Computational notes on a minibinder for a Kryptobacter tengchongensis glycosyltransferase

The target is a group 1 glycosyl transferase from Kryptobacter tengchongensis, and the sequence shown may be one domain of it. Enzymes of this family transfer sugars from activated donors. Structures and binding effects here are computed from models, and none has been tested by experiment.

Target sequence: MSRFSPGKGHEELFKAFKILAGEFENVRLLIIGEPTVGELDYFKKLRKLQDELGIGDKTIWAGFRRDVYDVLCGVDIFVAPSHAEAFGLSLVEAMSTQLPVVATRNAGFLDIISDGENGLFFEKGDYNDLAEKIKLLMENKELAKRLGEKARETVCEKFSFEKYISEIESLYFELKQTEVRNVQHSKS

The site is built mostly from helices, with a few loop residues. Much of it is greasy or aromatic: Y69, L89, V92, V155, F159, F161, I165, I168, L171 and Y172. Charged residues lie among these, including R66, D67, D70, E93, R152, E162, E169 and K176.

The binder is a 65-residue helical protein. In the starting model, its helix 1 meets the target around I168, L171 and Y172, helix 2 lies near Y69 and D70, and helix 4 runs along F87, V92, F159 and F161. This design is the first reference.

Starting binder sequence: SLSREFLLNMVALLDVYRQGKPIEEFYEVMEEVMSEENVAEWTLEEQVIARLFIFRLREKIRARQ

The first variant is L52M. In the reference, L52 on helix 4 sits against target residues S96, R152, V155, C156 and F161. The substitution is predicted to be neutral, so the reference keeps L52. M52 holds V155, C156 and F161 and adds F159, but gives up S96 and R152. Nearby, V48 loses V92 and L44 loses L89, while E31 gains a salt bridge with R66. The even result probably reflects this trade of contacts.

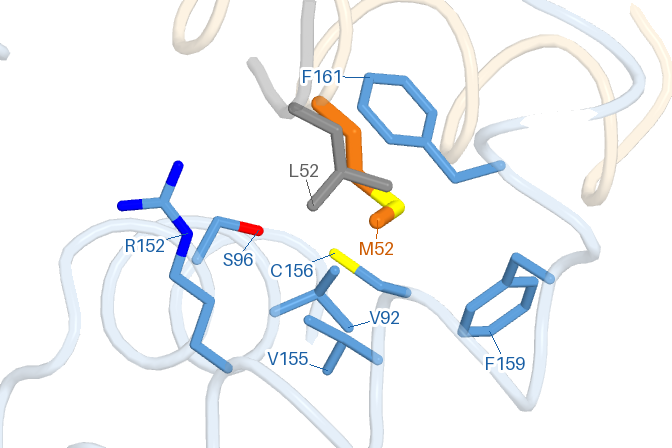
Close-up of L52M, with the old side chain in gray, the new one in orange and target residues V92, S96, R152, V155, C156, F159 and F161 in blue. Here and below, any dashes link polar atoms that lie close in one sampled model; the discussion ignores those that don't recur across predictions.

Next is V11L, on helix 1. V11 makes hydrophobic contact with the target's L171 and Y172. The calculation strongly disfavors the variant, and V11 stays. The model offers no trustworthy placement for the complex, so there are no new contacts to read. Leucine is larger than valine, and a lack of room for it is a possible but unconfirmed cause.

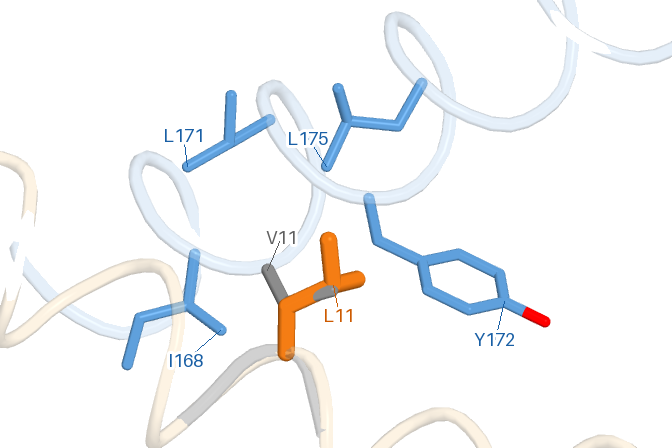
Close-up of V11L, laid onto the earlier design's pose, with target residues I168, L171, Y172 and L175.

The substitution F55M returns to helix 4, where F55 touches Y69, T97, Q98 and R152 of the target. This variant ranks better than the reference and replaces it, so M55 is carried forward. M55 keeps Y69 and T97, adds C73, and leaves Q98 and R152. Elsewhere, E31 forms a salt bridge with R66, and V48 reaches F87. The likely lesson is that an aromatic ring is not needed here, though the shifts elsewhere may contribute.

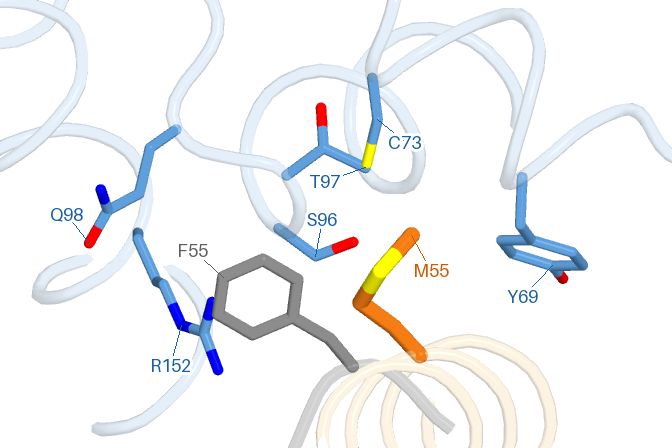
Close-up of F55M, with target residues Y69, C73, S96, T97, Q98 and R152.

With M55 in place, E28S changes a helix 2 residue. E28 has only a marginal contact with the target's R66, despite their opposite charges. Binding is predicted to stay about the same, and E28 is retained. S28 has no lasting contact with the target, and neighboring Y27 loses D70. The original contact was probably too slight for its loss to matter much.

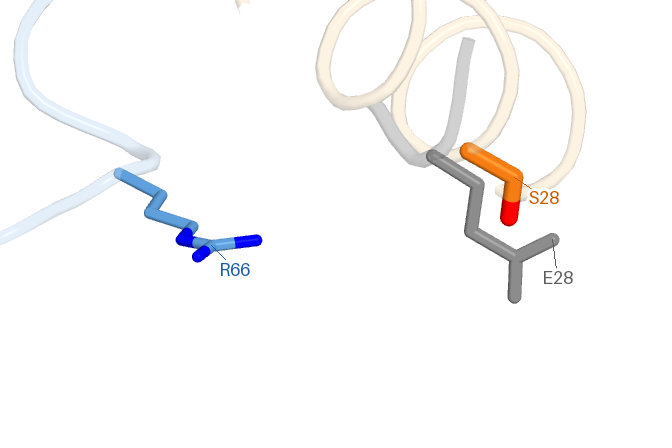
Close-up of E28S, with target residue R66.

L7N puts a polar amide on helix 1 in place of a leucine that rests on the target's I168 and L171. The substitution is predicted to weaken binding, and L7 stays. N7 forms a hydrogen bond with Y164 and still touches I168, but no longer meets L171. R18 gains a salt bridge with E169, while E45 loses both its hydrogen bond and its packing with Y164. A polar group probably suits this greasy patch poorly, even with a new hydrogen bond.

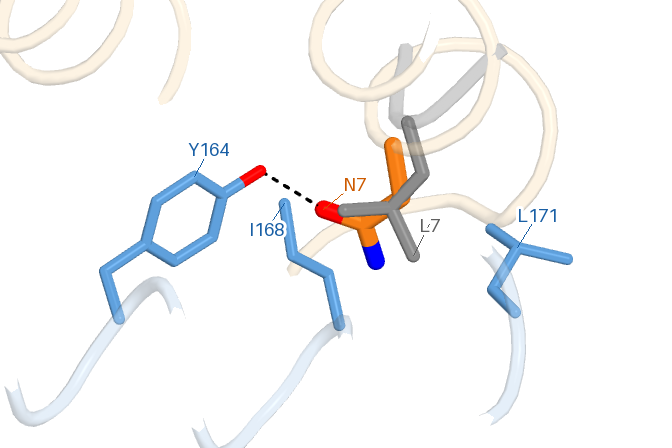
Close-up of L7N, with target residues Y164, I168 and L171.

Position 52 is then tried as L52W. In the current reference, L52 contacts S96, V155 and F161 of the target. The variant ranks far worse, and the leucine remains. W52 keeps F161 and picks up I165, but loses S96 and V155. Y27 also lets go of D67 and D70, and I54 of Y69. The large indole ring is probably too bulky to keep the original fit.

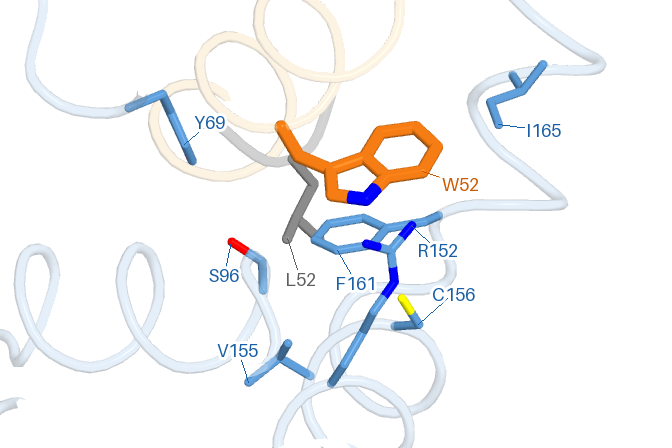
Close-up of L52W, with target residues Y69, S96, R152, V155, C156, F161 and I165.

L7I is a subtler change: leucine and isoleucine have the same atoms, branched differently. L7 again starts against the target's I168 and L171. The calculation disfavors the variant, so L7 is kept. I7 touches the same two residues, while Y27 loses D67 and V48 loses F87. The contacts at position 7 do not explain the drop; the difference in side-chain shape may matter.

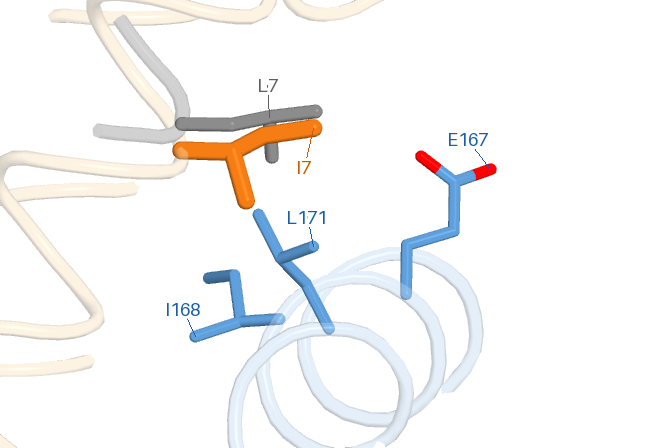
Close-up of L7I, with target residues E167, I168 and L171.

In L44E, a greasy residue on helix 4 becomes an acidic one. L44 packs against F87 and L89 on the target. The substitution is predicted to be deleterious, and the reference is unchanged. E44 still contacts F87 but not L89. A negative charge is likely a poor exchange for leucine beside these two hydrophobic residues.

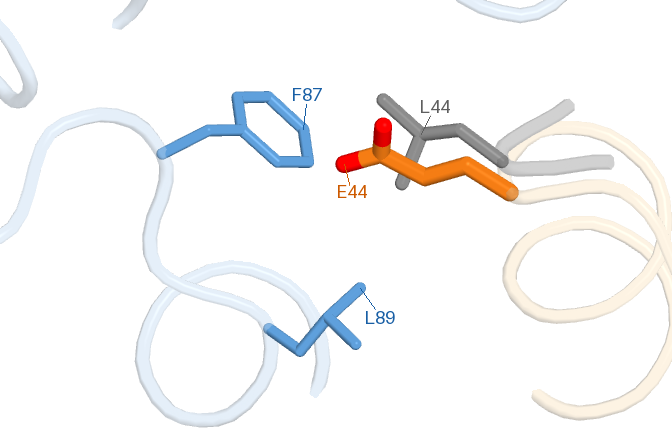
Close-up of L44E, with target residues F87 and L89.

L14A trims a helix 1 side chain that lies against the target's E169 and Y172. Weaker binding is predicted, and L14 is kept. A14 has only a slight contact with Y172 and none with E169, and Y27 loses D67. The short methyl group probably leaves too little surface to replace what leucine covered.

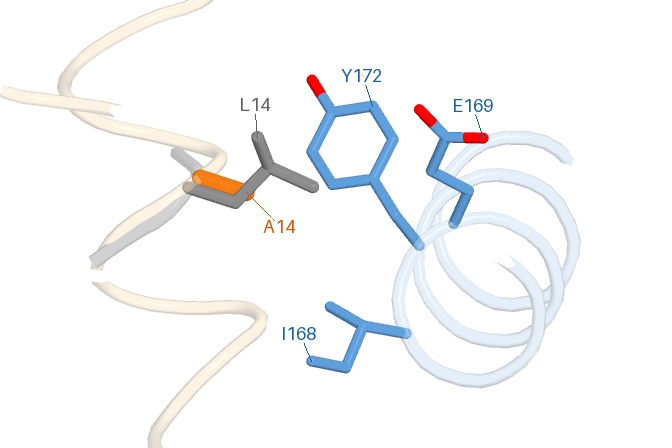
Close-up of L14A, with target residues I168, E169 and Y172.

V11W places a large aromatic residue where V11 meets L171 and Y172 of the target. The predicted loss is large, and valine remains. Once more the model gives no reliable placement, so the contacts cannot account for the result. As with V11L, the new side chain is bigger than valine, which fits the idea of limited space without proving it.

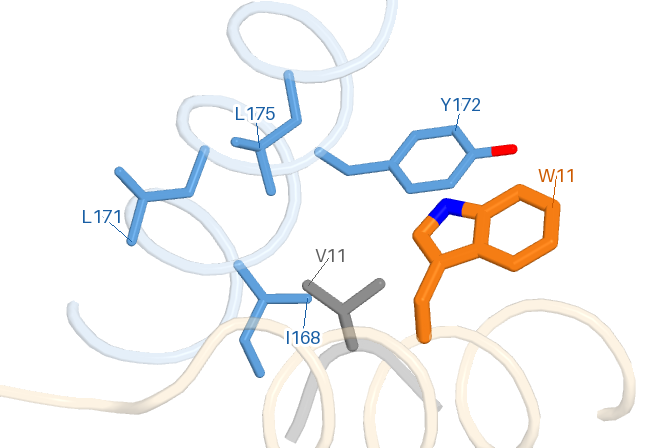
Close-up of V11W, with target residues I168, L171, Y172 and L175.

E28A removes the charge at position 28 on helix 2, where E28 lies at the edge of contact with the target's R66. The variant is rated about equal to the reference, and E28 stays. A28 has a similarly marginal contact with R66. Together with E28S, this suggests that the acidic group contributes little here.

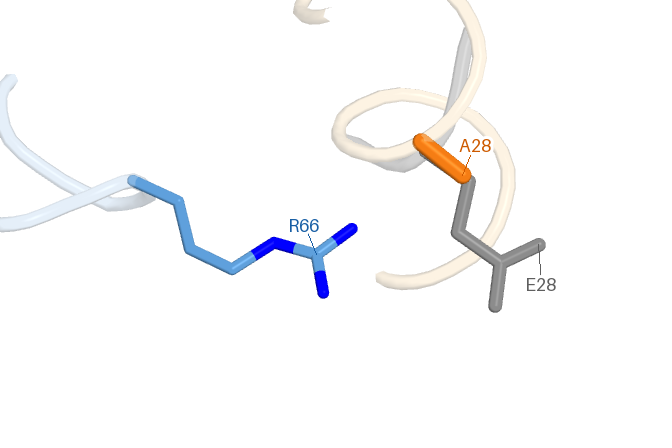
Close-up of E28A, with target residue R66.

L7W enlarges the helix 1 side chain that touches the target's I168 and L171. It ranks worse than the reference, which keeps L7. W7 holds both residues and adds Y164 and E167, while L14 gains I168 and Y27 loses D70. The longer list of contacts does not explain the poorer ranking; the strain of fitting a bulky ring is one possibility.

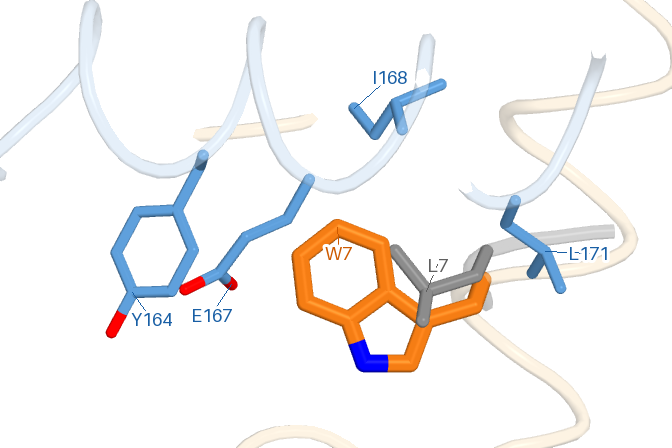
Close-up of L7W, with target residues Y164, E167, I168 and L171.

M55S replaces the methionine carried on helix 4, which contacts Y69, C73 and T97 of the target. The predicted effect is neutral, and M55 is retained. S55 still touches Y69, and its side chain forms a hydrogen bond to the backbone of S96, but C73 and T97 are lost. The new hydrogen bond may offset the lost hydrophobic contact.

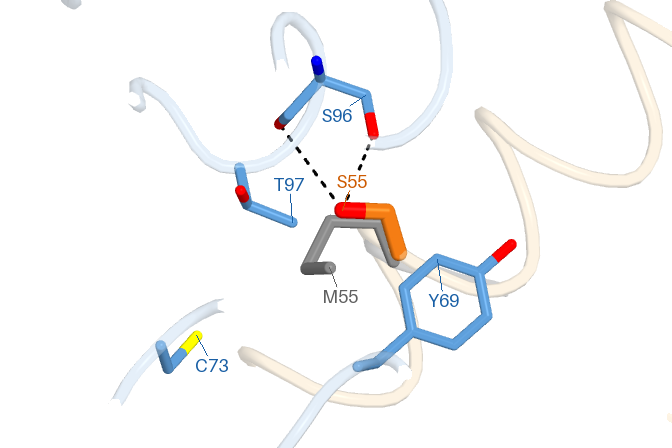
Close-up of M55S, with target residues Y69, C73, S96 and T97.

L52M is now repeated, this time beside M55 rather than F55. L52 begins against the target's S96, V155 and F161. Here the substitution is predicted to be beneficial, and M52 joins M55 in the reference. M52 keeps all three contacts and adds V92, C156 and F159, although L7 loses I168, Y27 loses D70 and I54 loses Y69. The broader hydrophobic contact is a likely reason. Because the same change is neutral beside F55, its value seems to depend on the neighboring residue.

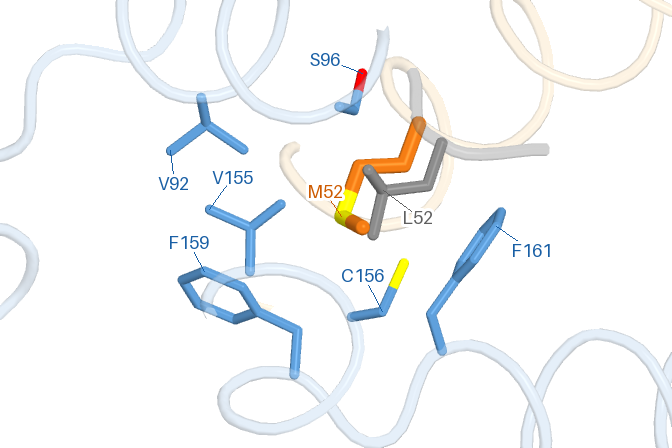
Close-up of L52M beside M55, with target residues V92, S96, V155, C156, F159 and F161.

F53I, also on helix 4, starts from a phenylalanine packed against the target's F161, I165 and I168. The variant is predicted to bind less well, so F53 stays. I53 keeps F161 and I168 but loses I165, which R56 also stops touching. L7 regains I168, I49 gains F159 and I54 regains Y69, yet the ranking still falls. The smaller, non-aromatic side chain probably fills this greasy area less well.

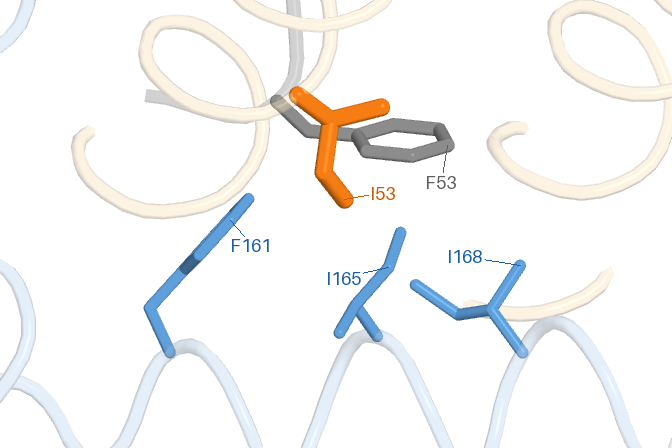
Close-up of F53I, with target residues F161, I165 and I168.

The best design overall therefore differs from the starting binder by two substitutions, F55M and L52M. It is predicted to bind far better than the start, and its modeled interface is confident.

Final binder sequence: SLSREFLLNMVALLDVYRQGKPIEEFYEVMEEVMSEENVAEWTLEEQVIARMFIMRLREKIRARQ

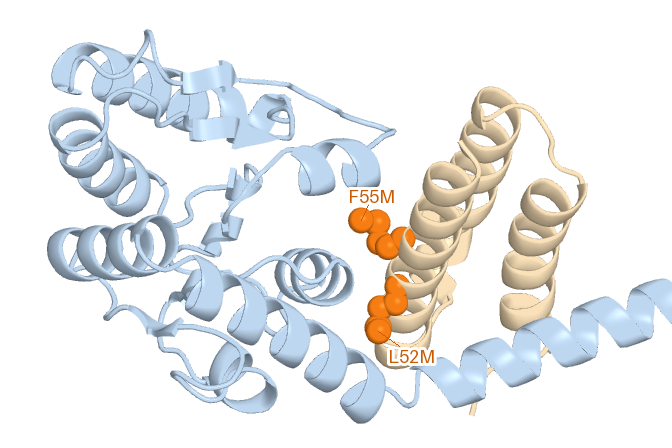
The whole final complex, with the target in pale blue, the binder in pale orange and the side chains that differ from the start as orange spheres.

For this target, the predictions favor a binder that lays greasy side chains from two helices across the hydrophobic site. On helix 4, position 52 faces V92, V155, C156, F159 and F161. Methionine is favored there when M55 is its neighbor, and tryptophan is best avoided. Position 55, near Y69 and T97, does better with methionine than phenylalanine; serine ranks about level with methionine, so the gain may owe more to losing the ring than to methionine itself. Position 53 favors phenylalanine over isoleucine against F161, I165 and I168, and position 44 favors leucine over glutamate beside F87.

On helix 1, position 11 favors compact valine against L171 and Y172, and both larger replacements fare far worse. Position 7 favors leucine over asparagine, isoleucine and tryptophan, though contacts alone do not show why. Position 14 needs more than alanine beside E169 and Y172. Position 28 on helix 2 is tolerant, with glutamate, serine and alanine ranking about the same.

The final model also pairs D15 with K176, R51 with E93 and R56 with E162. These opposite charges are sensible to keep, but no variant tests them. The main things to avoid are a charge or polar amide in the greasy patches, added bulk at positions 11 and 52, and the assumption that more contacts always mean a better predicted binder.